The target is the ribosomal silencing factor RsfS from Thermotogota, or possibly one domain of it. The site is a largely acidic surface where helices from near both ends of the chain meet strands, loops and further helical turns.

Target sequence: MDGNIREIVKILYDKEAADIVLLDVSEVSNLTSYFVIATANSDPHMEALRDGILDFLEKHNVPVIYYDKGKGYDWMVIDCGYFIVHIFSNRGREFYALEDLWLNAKRYDVEEIISL

Starting antibody Fv: VH: DVQLQESGPSLVKPSQTLSLTCSVTGDSVTSGAWSWIRKFPGNRLEYMGYVDYRGRTVYNPSLKSRISITRDTSKNQYYLDLNSVTTEDTATYYCANLSRQYWGQGTLVTVSA VL: DIVLTQSPATLSVTPGNSVSLSCRASQSIRYDLHWYQQKSHESPRLLIKYAYQRVSGIPSRFRGRGRGTRFRLSINSVETEDFGMYFCQQRKKRTKTFGGGTKLEIK

This is the structural model for those sequences.
Amino acid sequence: MDGNIREIVKILYDKEAADIVLLDVSEVSNLTSYFVIATANSDPHMEALRDGILDFLEKHNVPVIYYDKGKGYDWMVIDCGYFIVHIFSNRGREFYALEDLWLNAKRYDVEEIISL
Amino acid sequence: DVQLQESGPSLVKPSQTLSLTCSVTGDSVTSGAWSWIRKFPGNRLEYMGYVDYRGRTVYNPSLKSRISITRDTSKNQYYLDLNSVTTEDTATYYCANLSRQYWGQGTLVTVSA
Amino acid sequence: DIVLTQSPATLSVTPGNSVSLSCRASQSIRYDLHWYQQKSHESPRLLIKYAYQRVSGIPSRFRGRGRGTRFRLSINSVETEDFGMYFCQQRKKRTKTFGGGTKLEIK
């Protein structure tokens, strides 16, 4: 697991995102290697999480293929190629149930990741 | 290897403050989150709270008015203070890092007049 | 605040038989449920992470399942070393509450 993903998890933790999950999908997906999943408590919180992550990516010259601009999402994505960040509202986290599709992926303890 | 060791008084009088130290070797208290957990007579576990790598704390709401968890990074220790104890605070107290599953041996603290 | 209710409080079993332990959450915690074992005079030992992920070194007779508010720990063919307390713990909230425990004892 590389340092960019570790720092993004720290940003989410430090900004008090809920339900932070790291999934290693590298052996079960041909499209990406990692999902970073978190829940925001409100629209402003979701925007702050996205913007904090985008600021980190820019400062560290990490390419961004695509990200959801604007406001009012239940499911917001930042696609960096080898990893994808998913930020949900509480409603979106339950409705889309992304984790249910990836039970065969290796799941990481978020607090262990922040200790590095 | 990482070791956690609780230390402090084994007997505390009601209304006083229970103070415990966790000494950590083999890892730094500035990395991750460091918890206190207690086991009551009758084998019930209660999560008390943690201090994280930035020094921020999260406490069990049932204890929030009485609990303080702090750390000393130069000594590589973290601490539990529980104010205004009663006999119902008699328990074995553990320090732990739950993400890496490091546990102390536990120390029995009896609250008795 | 998330309350975890474990049942039964005590489960008596003859070694070789199988058992199932229940943990119910007061609100959805998705998969954020861990299972611990604690034997007399020992610190708790993590068995299962995230409802179903067995920790390295834990025997395959331990299996977890569940999602949302209802979770179970199964022990197939209980061995004498398995007797002790079993606790569920939620990790959805940072307060990380434990259930009340189930005592597994020899019949």

Binder residues carry H: for the heavy chain or L: for the light chain, target residues have no prefix, and numbering is sequential along each chain. Every structure and every effect on binding here is computed, and none is measured. Each trial mutates the best design so far, called the reference, and is compared with it.

## Trial 1: H:32, H:50 and L:94

Do H:Gly32→Lys, H:Tyr50→Phe and L:Arg94→Gly together weaken or strengthen binding? They are predicted to weaken it, so the starting design remains the reference.

H:Phe50 lacks the hydroxyl that hydrogen-bonds to Tyr13. In CDR-L3, L:Gly94 gives up the arginine's packing against Tyr13 and its hydrogen bonds to the backbone of Tyr13 and Ala17. H:Lys32 gains contact with Ser115, but light-chain salt bridges to Arg107 and Glu111 are lost. A looser hold on Tyr13 is a plausible cause, though no mutation is isolated.

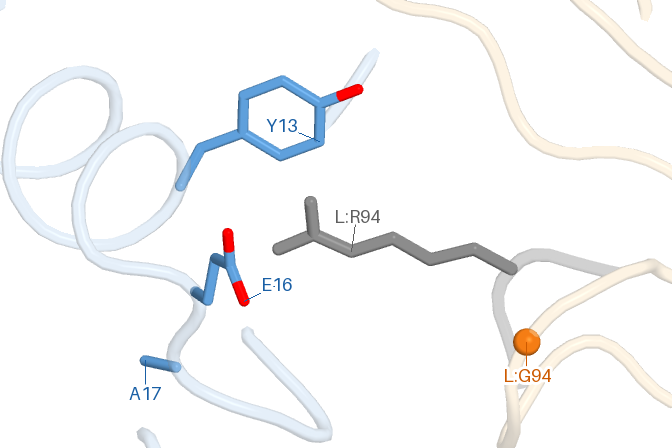
L:Arg94→Gly, with the old side chain in gray, the new in orange, and target residues Tyr13, Glu16 and Ala17 in blue. Each close-up shows one of several predicted models, with close polar atoms joined by dashes; the discussion ignores those that don't recur across predictions.

## Trial 2: H:99 and L:94

Should we expect H:Ser99→Pro with L:Arg94→Tyr to boost binding? No, expect about the same, and the reference stays.

In CDR-H3, proline rests against Glu111 and Glu112 as serine does. L:Tyr94 loses the backbone hydrogen bonds but lies against Tyr13 and Val110, while L:Tyr50 picks up Tyr108 and Glu112. The new contacts may offset the lost ones.

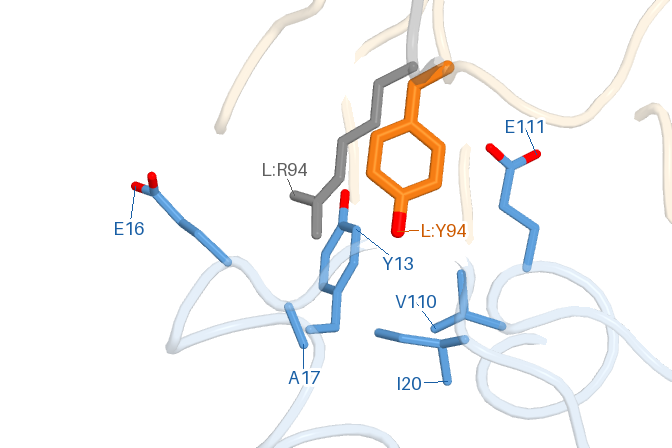
L:Arg94→Tyr beside the target's Tyr13, Ala17 and Val110.

## Trial 3: H:100 and L:28

Suppose someone claims that H:Arg100→Asn with L:Ser28→Leu makes a better binder. Should we agree? No, predicted binding is about equal, and neither is kept.

Both positions only graze the target before and after, H:100 near Ser115 and L:28 near Glu94, so there is probably little to gain or lose.

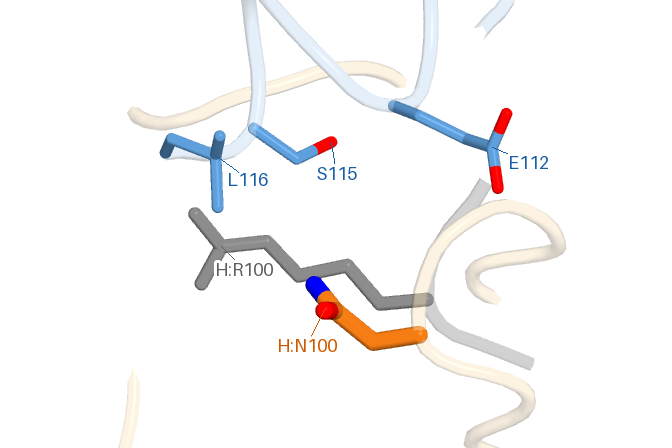
H:Arg100→Asn near the target's Glu112, Ser115 and Leu116.

## Trial 4: H:54

Does H:Arg54→Ser weaken or strengthen binding? Neither; the prediction holds steady, and so does the reference.

This CDR-H2 arginine lies against Asp14 in a salt bridge, whereas serine makes no lasting contact. The bridge may be dispensable because H:Tyr53 and H:Arg56 also engage Asp14. New hydrogen bonds elsewhere, to Ser115 and Glu112, could compensate too.

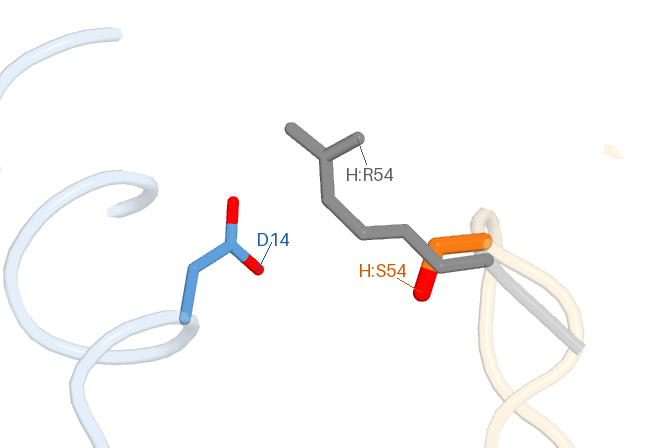
H:Arg54→Ser beside the target's Asp14.

## Trial 5: H:99

Is H:Ser99→Met likely to boost binding? No, expect a decline, so serine stays.

Methionine keeps the packing against Glu111 and Glu112 and extends it to Ser115, so the contacts alone do not explain the loss. A long side chain may fit poorly so close to this helix.

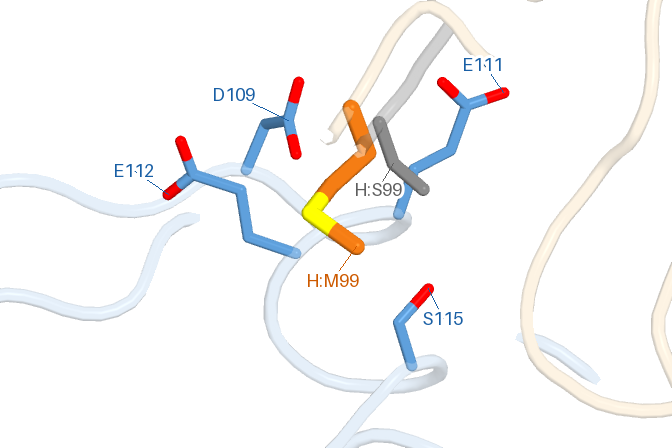
H:Ser99→Met among the target's Glu111, Glu112 and Ser115.

## Trial 6: H:31, L:32 and L:52

Would you agree that H:Ser31→Arg, L:Asp32→Ser and L:Tyr52→Arg together make a better binder? The prediction agrees, and this variant becomes the reference.

L:Asp32, in CDR-L1, forms a salt bridge with Arg107 but sits close to the negative Asp19. Serine removes both the bridge and the repulsion. H:Arg31 keeps a hydrogen bond to the Ser115 backbone, while L:Arg52 loses the tyrosine's packing and hydrogen bond at Leu103. Elsewhere, H:Ser99 bonds to Ser115, L:Tyr50 meets Tyr108, and L:Lys92 loses its bridge to Asp19. Less repulsion and more positive charge may suit this acidic surface, but the credit belongs to the set.

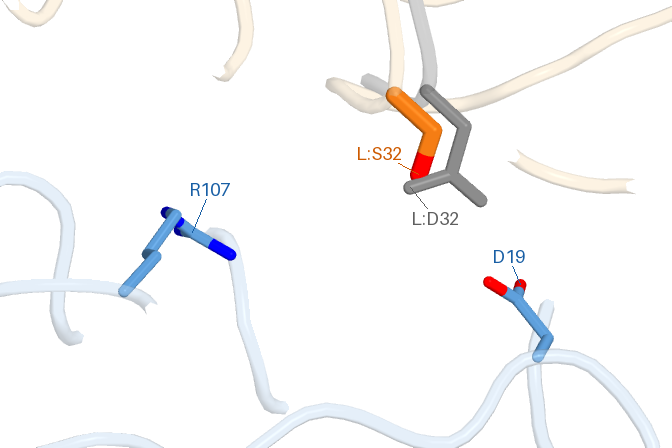
L:Asp32→Ser with the target's Asp19 and Arg107.

## Trial 7: H:99

Does H:Ser99→Leu weaken or strengthen binding? It weakens predicted binding greatly and is dropped.

Serine fits against Glu111 and Glu112 and hydrogen-bonds to Ser115. With leucine, the antibody cannot be placed reliably on the target, so there are no new contacts to interpret. Alongside the methionine result, this suggests limited room.

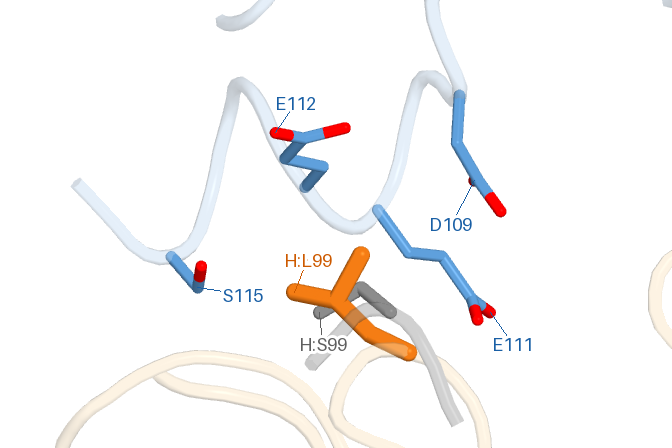
H:Ser99→Leu with the target's Asp109, Glu111, Glu112 and Ser115.

## Trial 8: H:56

Should we expect a boost from H:Arg56→Ile? No, expect a steep decline; the arginine stays.

From CDR-H2, H:Arg56 makes a salt bridge with Asp14 and a hydrogen bond to its backbone. Isoleucine's side chain can make neither, and the bridge from L:Arg91 to Glu111 also disappears. Compare H:Arg54: arginines facing the same aspartate can differ greatly in worth, perhaps here because the backbone bond helps position the loop.

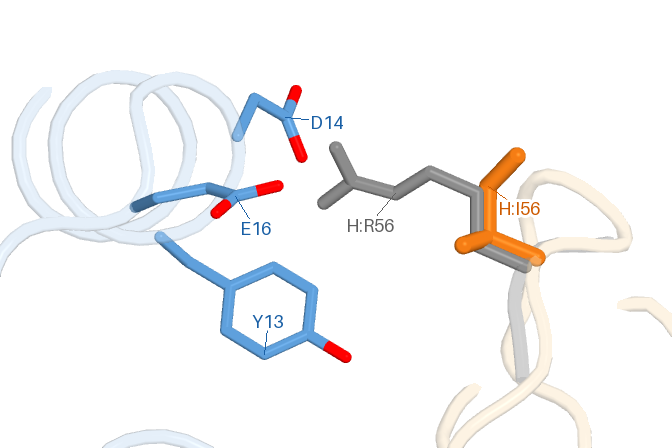
H:Arg56→Ile near the target's Tyr13, Asp14 and Glu16.

## Trial 9: L:96

Is it fair to call the L:Lys96→Asn variant a better binder? No, it is predicted to bind worse and is set aside.

The CDR-L3 lysine forms a salt bridge with Glu111. Asparagine, shorter and neutral, finds no stable partner on the target, so the missing charge pair is the likely cause.

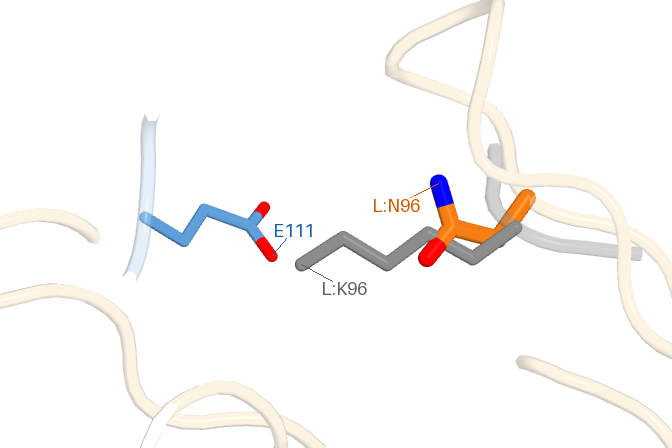
L:Lys96→Asn beside the target's Glu111.

## Trial 10: H:54 and H:99

Do H:Arg54→Ser and H:Ser99→Ala weaken or strengthen binding? Neither, by the prediction, and the reference is unchanged.

H:Ser54 again lets go of Asp14. H:Ala99 loses the hydrogen bond to Ser115 but still nestles against Glu111 and Glu112, suggesting that the hydroxyl is not essential.

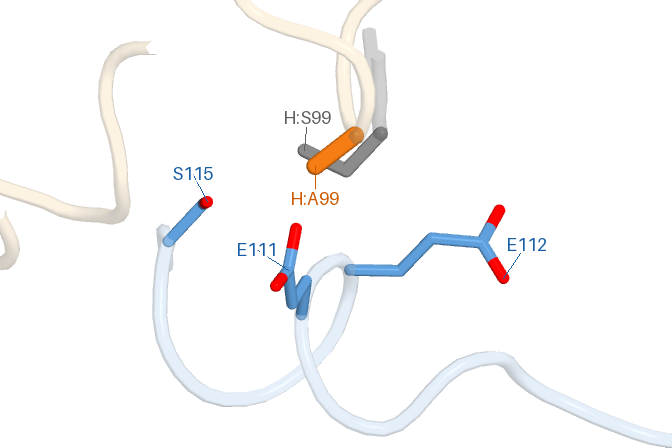
H:Ser99→Ala against the target's Glu111, Glu112 and Ser115.

## Trial 11: H:33

Should we expect H:Ala33→Phe to boost binding? Yes, a boost is predicted, and this becomes the reference.

Alanine at this CDR-H1 position reaches only Glu111. The phenyl ring keeps that contact and extends to Tyr13 and Ile114. It probably fills a space between the helices from either end of the target, covering nonpolar surface within a charged site.

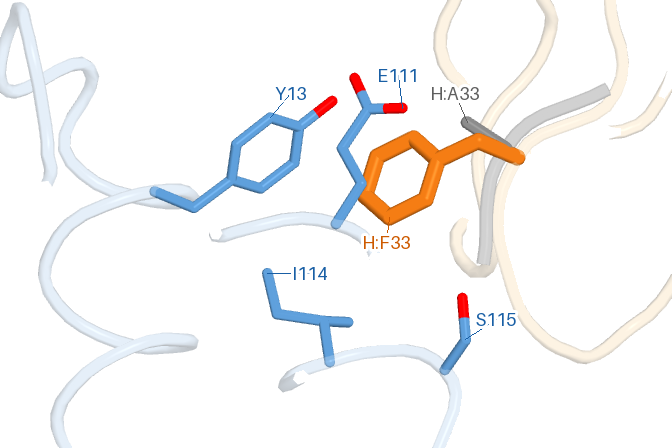
H:Ala33→Phe among the target's Tyr13, Glu111 and Ile114.

## Trial 12: H:33, L:31 and L:94

Someone says that H:Phe33→Leu, L:Tyr31→Arg and L:Arg94→Ile improve on the reference. Agree or disagree? Disagree; modelled binding is worse, and none is kept.

H:Leu33 retains Glu111 but loses Tyr13 and Ile114, and L:Ile94 loses hold of Tyr13 and Ala17. L:Arg31 still lies against Leu103 and Arg107, trading a hydrogen bond to Asp100 for one to the Ala105 backbone. Reduced contact around Tyr13 may again matter, though the effects cannot be separated.

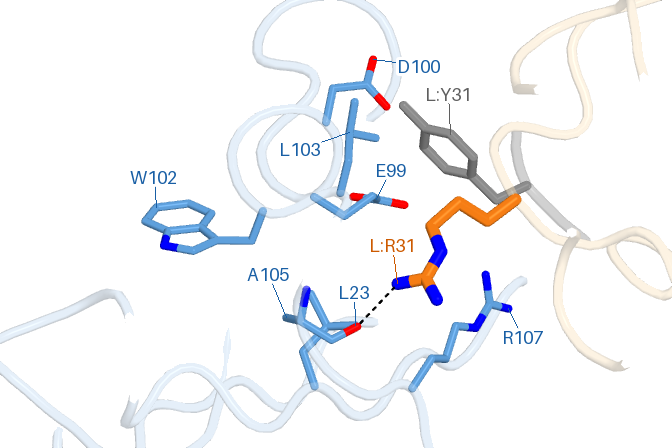
L:Tyr31→Arg near the target's Asp100, Leu103, Ala105 and Arg107.

## Trial 13: L:32, L:91 and L:94

Do L:Ser32→His, L:Arg91→Lys and L:Arg94→Lys strengthen binding or weaken it? They weaken computed binding, so the reference stands.

L:His32 gains packing and a hydrogen bond at Asp19. L:Lys91 keeps the salt bridge to Asp109 but loses Glu111, and L:Lys94 touches Tyr13 without the backbone hydrogen bonds. Lysine preserves arginine's charge but lacks its broad, hydrogen-bonding guanidinium group. That may explain the decline, although histidine could contribute.

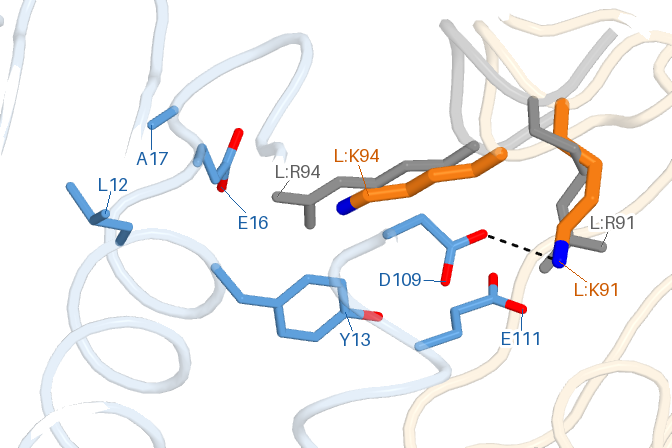
L:Arg94→Lys and L:Arg91→Lys with the target's Tyr13, Ala17, Asp109 and Glu111.

## Trial 14: L:53

Can we expect a boost from L:Gln53→Met? No, expect little change; the reference stays as it is.

In CDR-L2, glutamine rests on Arg107 and hydrogen-bonds to its backbone. Methionine gives up that bond and lies along both Lys106 and Arg107, apparently an even exchange.

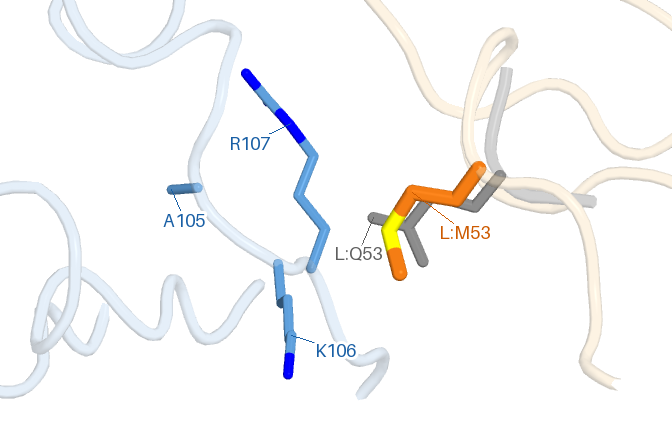
L:Gln53→Met beside the target's Ala105, Lys106 and Arg107.

## Trial 15: L:30 and L:50

Would you accept that L:Arg30→Glu with L:Tyr50→Asp makes a better binder? The prediction puts it about level, and neither mutation is carried forward.

L:Glu30 forfeits salt bridges to Asp19, Glu94 and Glu99, and exchanges repulsion from Arg93 for repulsion from Asp19. L:Asp50 loses packing on Tyr108 and Asp109 and sits near the like-charged Glu112, but gains a bridge to Arg107. That bridge and new contacts elsewhere may compensate, though they do not fully explain why so many losses cost so little.

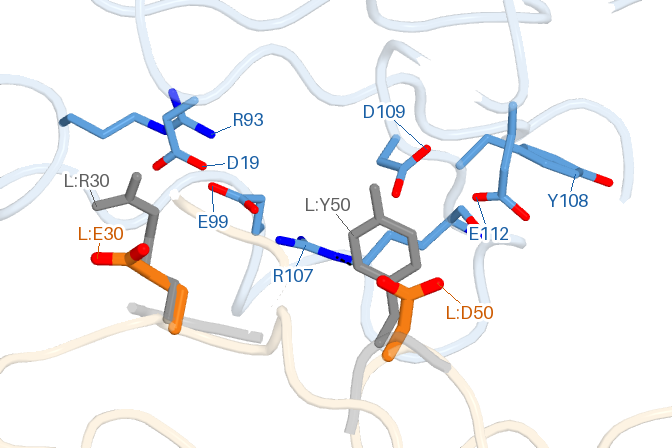
L:Tyr50→Asp and L:Arg30→Glu with the target's Asp19, Arg93, Arg107 and Glu112.

## Trial 16: H:99 and L:53

Do H:Ser99→Ala and L:Gln53→Met together weaken or strengthen binding? They are predicted to strengthen it, and both enter the reference.

H:Ala99 sits against Glu111 and Glu112 without the bond to Ser115, while L:Met53 trades its backbone bond at Arg107 for added contact with Lys106. Methionine alone makes no clear difference, nor does alanine alongside H:Ser54 in an earlier reference. Small gains from nonpolar packing may add up, but the contacts do not settle why the pair helps.

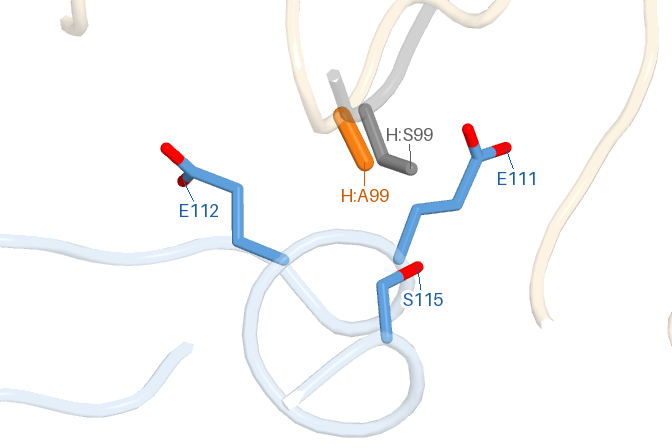
H:Ser99→Ala beside the target's Glu111, Glu112 and Ser115.

## Trial 17: H:33

Should we expect H:Phe33→Ile to boost binding? No, a decline is predicted, and phenylalanine stays.

Isoleucine touches Tyr13 and Glu111 but falls short of Ile114, as alanine and leucine do. Being hydrophobic seems insufficient here without the reach of the ring.

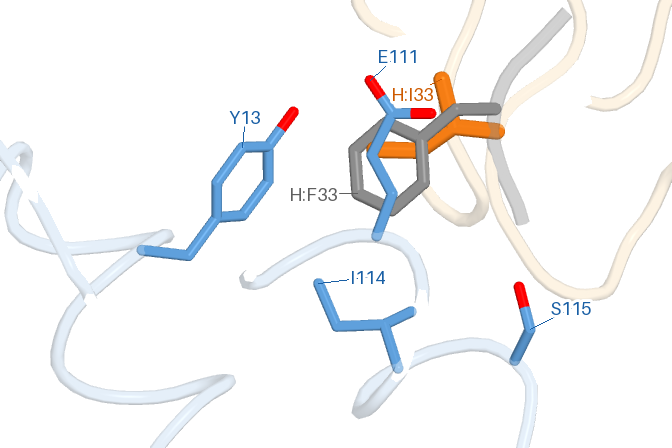
H:Phe33→Ile among the target's Tyr13, Glu111 and Ile114.

## Trial 18: L:49

Suppose we claim that L:Lys49→Arg gives a better binder. Does that hold? No, predicted binding is about equal, so lysine remains.

Either side chain at this framework position forms a salt bridge with Glu112. Arginine adds a hydrogen bond to the Arg107 backbone, which appears to contribute little.

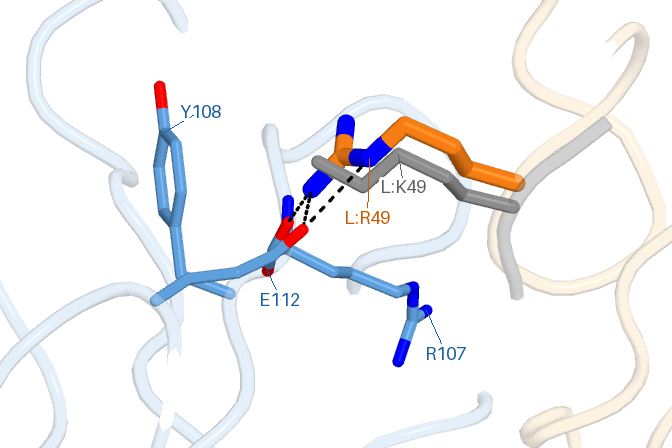
L:Lys49→Arg near the target's Arg107, Tyr108 and Glu112.

## The resulting design

The best design overall comes from trial 16 and is predicted to bind far better than the start, with a confidently modelled interface. It carries H:Ser31→Arg, H:Ala33→Phe, H:Ser99→Ala, L:Asp32→Ser, L:Tyr52→Arg and L:Gln53→Met.

Final sequence: VH: DVQLQESGPSLVKPSQTLSLTCSVTGDSVTRGFWSWIRKFPGNRLEYMGYVDYRGRTVYNPSLKSRISITRDTSKNQYYLDLNSVTTEDTATYYCANLARQYWGQGTLVTVSA VL: DIVLTQSPATLSVTPGNSVSLSCRASQSIRYSLHWYQQKSHESPRLLIKYARMRVSGIPSRFRGRGRGTRFRLSINSVETEDFGMYFCQQRKKRTKTFGGGTKLEIK

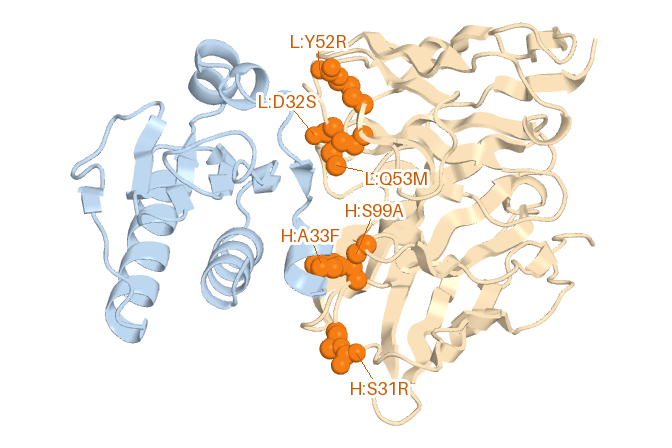
The whole final complex, with the target in pale blue, the binder in pale orange, and side chains that differ from the start as orange spheres.

So what does this target want from a binder? The predictions favor an aromatic ring at H:33 spanning Tyr13, Glu111 and Ile114, with H:Tyr50, H:Asp52 and H:Tyr53 supplying hydrogen bonds around Tyr13 and Asp14. They favor lysine at L:96 for Glu111 and arginine at H:56, although the latter's earlier hold on Asp14 is not among the final model's steady contacts. At L:94, arginine grips the target's backbone and tyrosine appears tolerable, with both read only from combined mutations.

A small residue is favored at H:99, best as alanine paired with methionine at L:53 along Lys106 and Arg107. Neutral serine at L:32 near Asp19 is favored as part of a set with arginines at H:31 and L:52. Salt bridges vary in importance, and those of H:Arg54 and L:Arg30 look replaceable in the settings tried. The predictions advise against bulky side chains at H:99, smaller aliphatic ones at H:33, and removing the positive side chains at H:56 and L:96.